The target is a DUF4280 domain-containing protein. Its binding site is built mostly from loops and is rich in nonpolar side chains such as leucine, valine, proline and methionine.

Target sequence: MPQQVCMGAMMTCSFGVAPSSLVVLPVNRVTTNYMPDANIMDNKPLVNILPFGMCSSPANPAVAAATAAALGVLTPMPCTPATVAPWAPGSPTVMIANMPALNNTCTLNCMWGGVITFTQAGQVTVEVG

The starting design is a 76-residue minibinder with three helices: SPYNSDEVARGAAAVITEIIENGDYDFLRELIRELIRAMAGYLDMLREYKDQIAEYMSEKDREKFLEIAEEVFAEQ

Computed backbone of the complex, before any changes:
């Protein structure tokens, strides 16, 4: 049963060492339990998608540079989410701010190869398919 | 040159511009505080990202963004 994602949802990245929370701007937003509901365009790096602590992806240029300086020993660097594509797939039927609603089964790809997934939707009362 | 830093910075700039134009300055301050906490020990990198983001903003919105950001960095 997919749950509507709202501000404060908890996420992980497959290359990140720590979870992060989703930030949703309240402009033109329906709320669930006073928290703005998210859509698939809430994907903006460093605003919607806060860092996941340190990143271990060798495709991250900072990690690649630090790893090279460490003579090939993988050296994590701070996460800089490189999120450009929308969350996928989004709700086929429910719109938030004219974009498909974001539920807790959606995933987001970071261009450094990380896959971002939800661990908590931020609310438990509203389901969105 | 990072291929995707341009598109990444542009995306962040668009949302921050919206925050500034709506007058939500306290929200922006708290967002920057969260970023500083998340990147503790690497604030020079965060300052560089701040400057990259500012490049994609209008002069007026850039000035306000940088003013607020420097106030928050000074709190550290």
């Amino acid at each position: 049963m997919p749950q509507q994602v709202c501000m404060g949802a908890m996420m992980t990245c497959s290359f990140g060492v720590a979870p992060s929370s989703l930030v949703v701007l309240p402009v033109n937003r329906v709320t669930t339990n006073y928290m703005p509901d998210a859509n698939i365009m809430d994907n903006k790096p460093l605003v919607n998608i806060l860092p996941f602590g340190m990143c271990s992806s060798p495709a991250n240029p900072a990690v690649a540079a630090a790893t090279a300086a460490a003579l090939g020993v993988l050296t994590p660097m701070p996460c800089t989410p490189a999120t450009v594509a929308p969350w996928a797939p989004g709700s086929p039927t429910v719109m938030i701010a004219n974009m498909p609603a974001l539920n807790n089964t959606c995933t987001l790809n970071c261009m450094w190869g990380g896959v971002i997934t939800f661990t908590q939707a931020g609310q438990v009362t509203v389901e969105v398919g | 040159s990072p291929y995707n830093s341009d598109e990444v910075a542009r995306g962040a700039a668009a949302v921050i511009t919206e925050i500034i134009e709506n007058g939500d300055y306290d929200f922006l301050r708290e967002l920057i505080r969260e970023l500083i906490r998340a990147m503790a020990g690497y604030l020079d990198m965060l300052r560089e990202y701040k400057d990259q983001i500012a490049e994609y903003m209008s002069e007026k919105d850039r000035e306000k963004f940088l003013e607020i950001a420097e106030e928050v960095f000074a709190e550290q």

All structures and binding effects described here are computed, not measured. Each candidate is made from the best design so far, called the incumbent, and compared with it.

## Candidate 1

Q: What do S5F, in a binder loop, and E34R, in helix 2, do together?

A: The candidate is expected to be a stronger binder, and both replacements are kept. E34 only grazes the target's L50, whereas R34 lies against it and hydrogen-bonds to target S21. Position 5 has no steady contact either way, though binder Y3 now meets target P61. Arginine's reach plausibly helps, but neither replacement is tested alone.

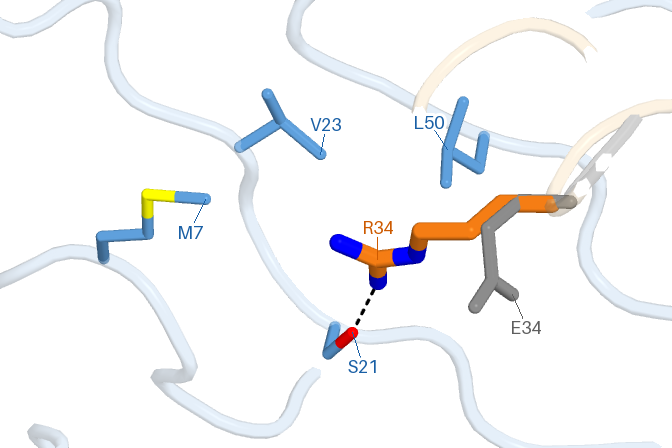
E34R beside target M7, S21, V23 and L50, with the old side chain gray, the new one orange and target residues blue. These views use one predicted model apiece and draw its polar contacts as dashes; the text follows the consensus of the predictions, so the two can differ.

## Candidate 2

Q: How does I16A in helix 1 fare alongside M39Y in helix 2?

A: A weaker binder is expected, so the incumbent stays. Beforehand, I16 rests on target V47 and M39 on target P78; afterwards, the binder cannot be placed reliably. Alanine may give up nonpolar contact, or tyrosine may fit poorly where flexible methionine sits.

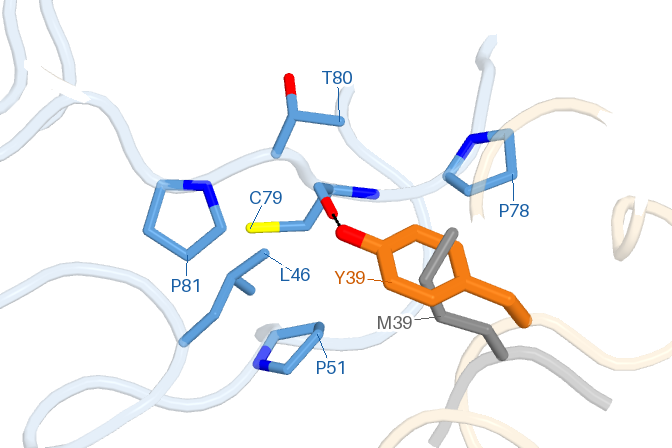
M39Y with target L46, P51, P78 and T80.

## Candidate 3

Q: What follows from D24E, in the loop between helices 1 and 2?

A: This is expected to be a much stronger binder, and it becomes the incumbent. D24 brushes target V27, while E24, with the same charge and one more methylene, brushes both P26 and V27. Such light contacts do not explain so large a gain.

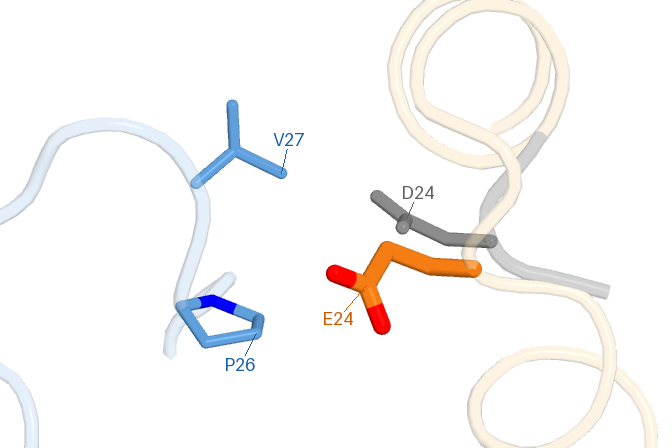
D24E next to target P26 and V27.

## Candidate 4

Q: What happens with Y49I in helix 3?

A: The result is expected to be a stronger binder, and I49 is carried forward. Tyrosine sits against target T80, while isoleucine only skims L46 and T80. Binder Y3 also loses target P61, and binder F27 loses target M7. A smaller aliphatic side chain may be easier to accommodate, but the contacts leave the gain unexplained.

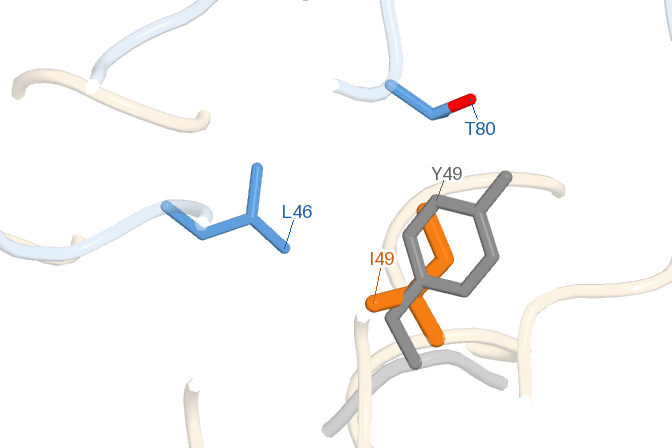
Y49I near target L46 and T80.

## Candidate 5

Q: What comes of pairing the loop replacement Y3F with I49R in helix 3?

A: The pair is expected to give a weaker binder and is dropped. Position 3 moves from target A62 to P61, A82 and W112, and R49 presses more closely on target L46 and T80. Binder F27 regains target M7, but binder E7 and V8 lose target M111 and L46, respectively. A charge beside nonpolar L46 may be costly, though Y3F could also be responsible.

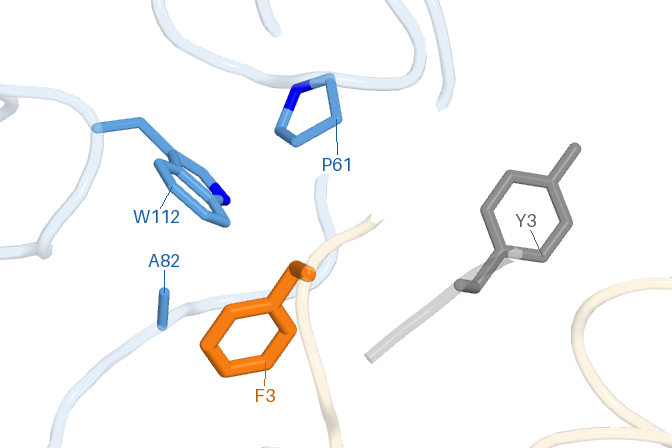
Y3F with target P61, A82 and W112, the old binder overlaid on the new pose.

## Candidate 6

Q: How do F5Y in the opening loop and V15G in helix 1 affect the design?

A: It is expected to be a stronger binder, and both join the incumbent. Position 5 contacts target T80 with either ring. V15 lies against target L25, K44 and V47, whereas glycine hardly reaches K44 and V47. Meanwhile, binder E18 and E24 settle onto target L25, and binder F27 onto target M7. Glycine usually destabilizes a helix, but here losing a side chain may let its neighbors approach the target.

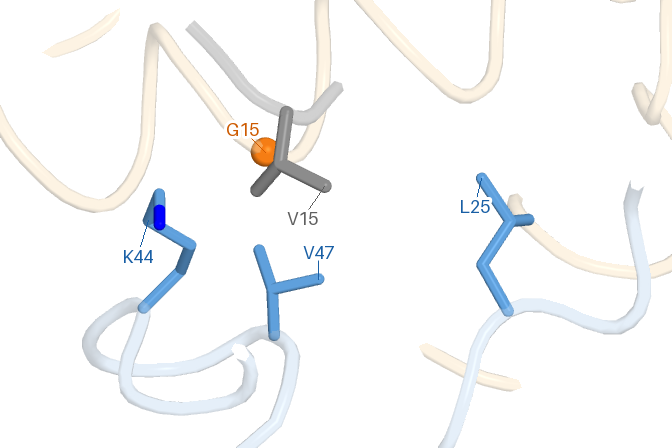
V15G facing target L25, K44 and V47.

## Candidate 7

Q: What is the effect of A12W in helix 1 with Y42V in the loop after helix 2?

A: A much weaker binder is expected, and neither replacement is kept. A12 lightly touches target P45, L46 and V47. In a changed pose, W12 meets target V23, L25 and V47 and hydrogen-bonds to the L46 backbone. Y42 covers target M54, M77 and P78, of which valine retains only P78. Tryptophan may push the binder out of place, and losing the ring against the methionines may also matter.

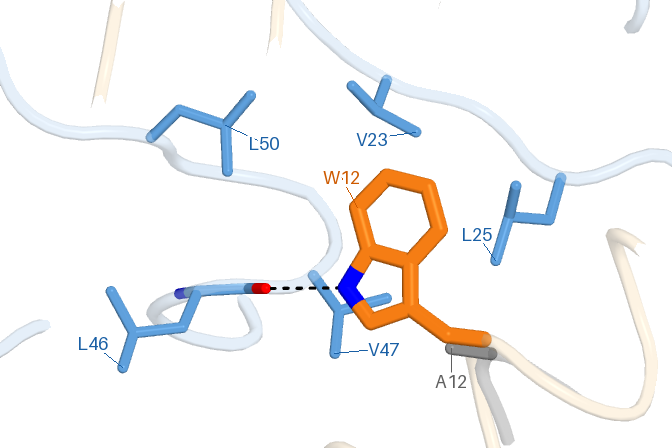
A12W with target V23, L25, L46, V47 and L50, the old binder overlaid on the new pose.

## Candidate 8

Q: What about M45Y and I49L, both in helix 3?

A: Predicted binding is about the same, so the incumbent remains. Y45 keeps methionine's contact with target P78 and adds A62, M77 and T80, while L49 sits more firmly on target L46. Binder Y5 also reaches target P61 and hydrogen-bonds to N60 and T80. More contact need not mean stronger predicted binding.

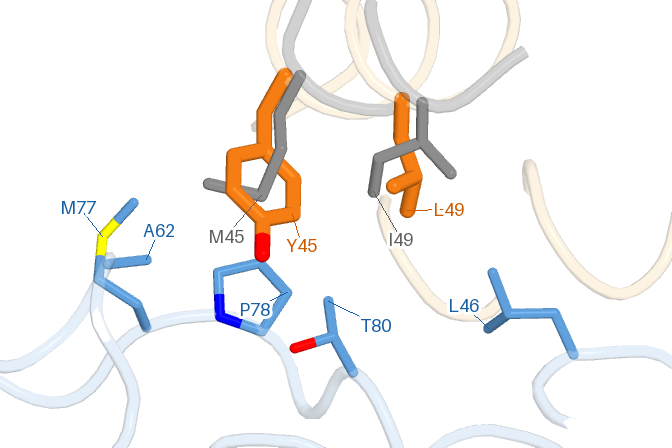
M45Y and I49L among target L46, A62, M77, P78 and T80.

## Candidate 9

Q: Where does V8L in helix 1 leave the design?

A: It is expected to bind about equally well, and V8 stays. Both side chains contact target P45, L46 and T80, though leucine loses A82. This largely nonpolar patch appears to accept either.

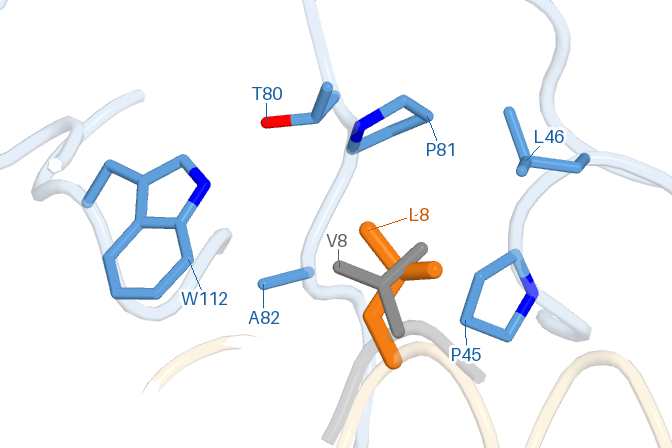
V8L beside target P45, L46, T80 and A82.

## Candidate 10

Q: What happens when Y5F returns phenylalanine to the opening loop?

A: A comparable binder is expected, and Y5 is retained. Without the hydroxyl, contact with target T80 becomes faint. Since the two rings perform alike, the earlier gain from F5Y with V15G probably belongs to the glycine.

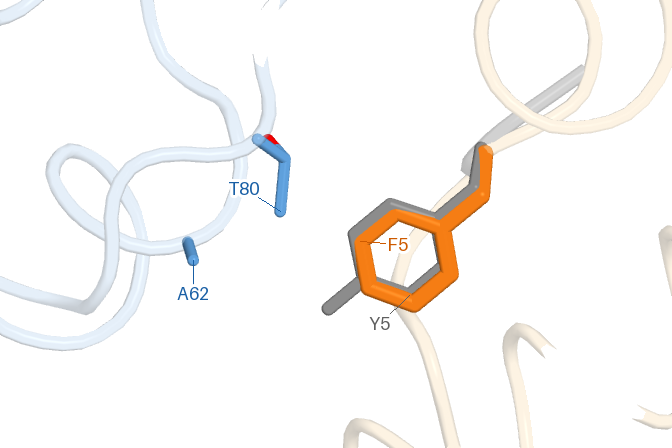
Y5F near target A62 and T80.

## Candidate 11

Q: How does Y3W in the opening loop combine with L31V in helix 2?

A: Expected binding is essentially unchanged, and neither is adopted. W3 adds target P61 to the existing A62 contact. L31 rests on target V47 and L50, whereas the shorter valine just grazes V23, L46 and V47. Binder F27 gains target V24, and binder L35 gains target L50, so gains may offset losses.

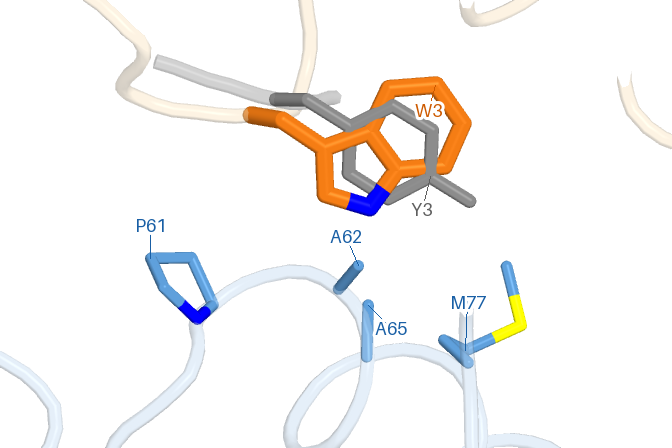
Y3W with target P61, A62, A65 and M77.

## Candidate 12

Q: What does G15Y do in helix 1?

A: This candidate is expected to be a weaker binder, so glycine stays. Tyrosine reaches target L25, K44, V47 and N48, well beyond glycine's faint contacts, but binder L31 loses target L50. The ring may act as a wedge between the proteins.

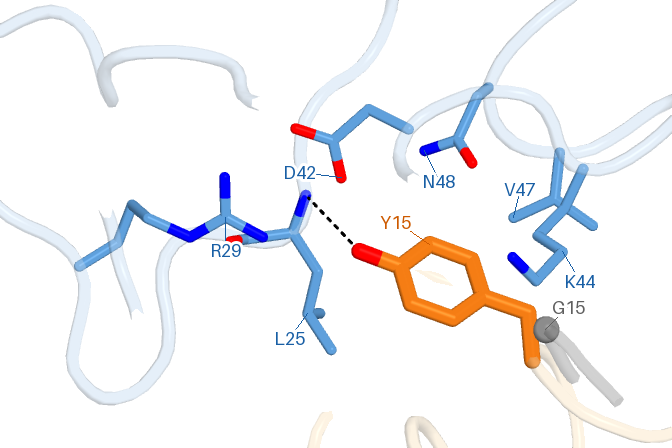
G15Y facing target L25, K44, V47 and N48.

## Candidate 13

Q: How does E18L in helix 1 compare?

A: It is expected to be a similar binder, and E18 remains. Either residue lies against target L25, but with leucine present, binder E24 loses target L25 and V27. Glutamate's methylenes may already supply enough nonpolar contact.

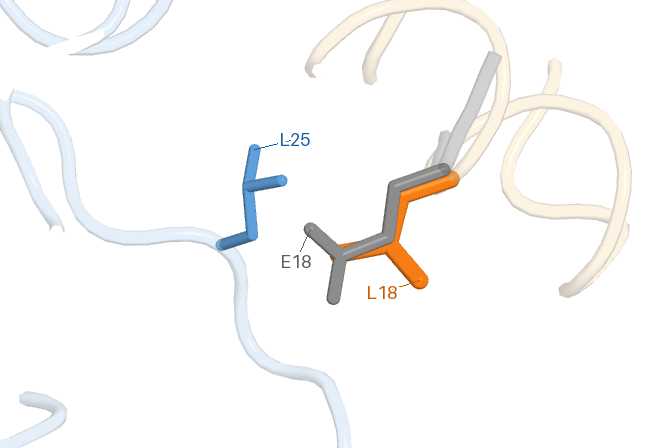
E18L next to target L25.

## Candidate 14

Q: What results from the loop replacement E24V together with R34W in helix 2?

A: Predicted binding stays about level, and the incumbent stands. Binder V24 keeps target V27 but loses L25. W34 keeps target L50 and trades the S21 hydrogen bond for contact with P51. Binder L31 and A38 lose target L50 and P51, respectively. In this combination, neither the original charges nor that hydrogen bond appears essential.

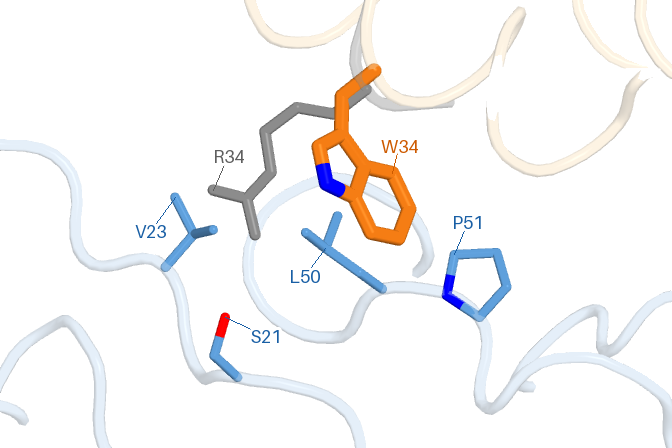
R34W beside target S21, V23, L50 and P51.

## Candidate 15

Q: How does the design respond to G15W in helix 1?

A: The expectation is a weaker binder, and the replacement is set aside. Tryptophan leans on target L25, K44 and V47, where glycine makes little contact, but binder E24 loses target L25 and V27. As with valine and tyrosine, bulk here seems to cost contacts elsewhere.

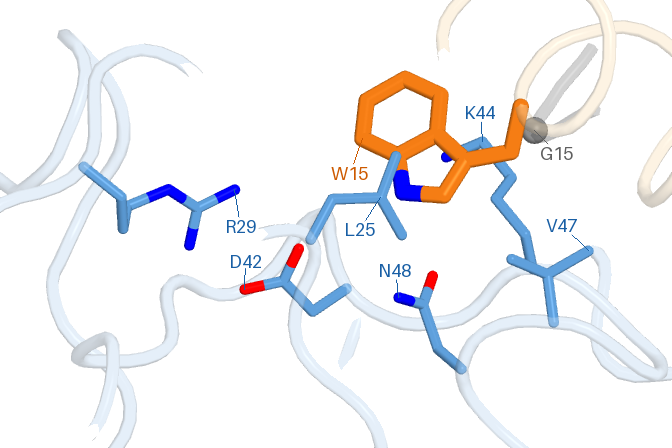
G15W with target L25, K44, V47 and N48.

## Candidate 16

Q: What does the charge reversal E7R do in helix 1?

A: No appreciable change in binding is expected, so E7 stays. Both residues lie against target V84 and M111, which suggests that the aliphatic stem matters more than the charge.

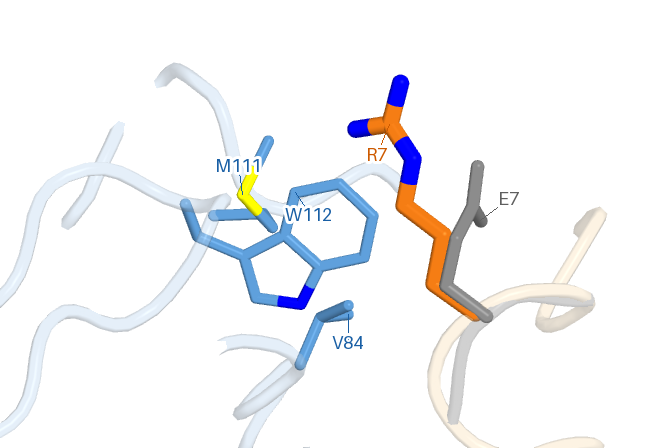
E7R near target V84, M111 and W112.

## The overall best

Candidate 6 is the best design and is expected to be a much stronger binder than the start. It carries S5Y, V15G, D24E, E34R and Y49I.

Final sequence: SPYNYDEVARGAAAGITEIIENGEYDFLRELIRRLIRAMAGYLDMLREIKDQIAEYMSEKDREKFLEIAEEVFAEQ

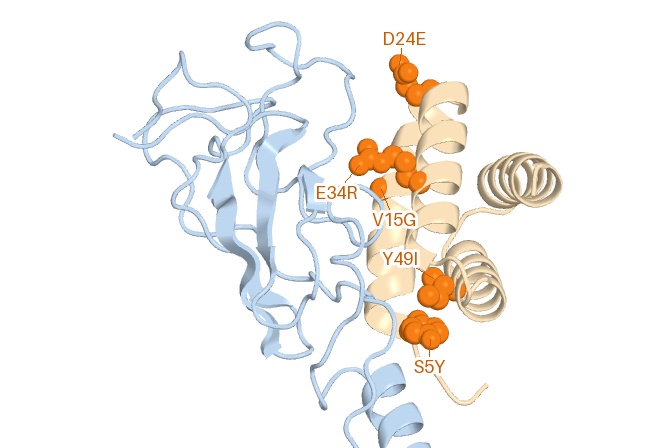
The final complex, with the target pale blue, the binder pale orange and side chains that differ from the start as orange spheres.

## What this target wants

The predictions favor a broad nonpolar face laid across the target's loops. In helix 1, binder V8 covers target P45, L46, T80 and A82, while I16 and I19 meet target V47 and L25. In helix 2, aromatic F27 covers target M7, V23, L25 and P26, and binder L31, L35 and A38 span target L46, V47, L50 and P51. Binder M39, Y42 and M45 gather around target P78, with the tyrosine also reaching target M54 and M77.

Around that face, the predictions favor glycine at binder position 15, glutamate over aspartate at 24, and isoleucine over tyrosine at 49. A long side chain against target L50 appears to suit position 34, though that evidence comes from paired replacements. Positions 5, 7, 8 and 18 tolerate the alternatives tried singly.

The clearest thing to avoid is bulk at position 15. The predictions also disfavor I16A with M39Y, Y3F with I49R, and especially A12W with Y42V, without showing which member of each pair is responsible.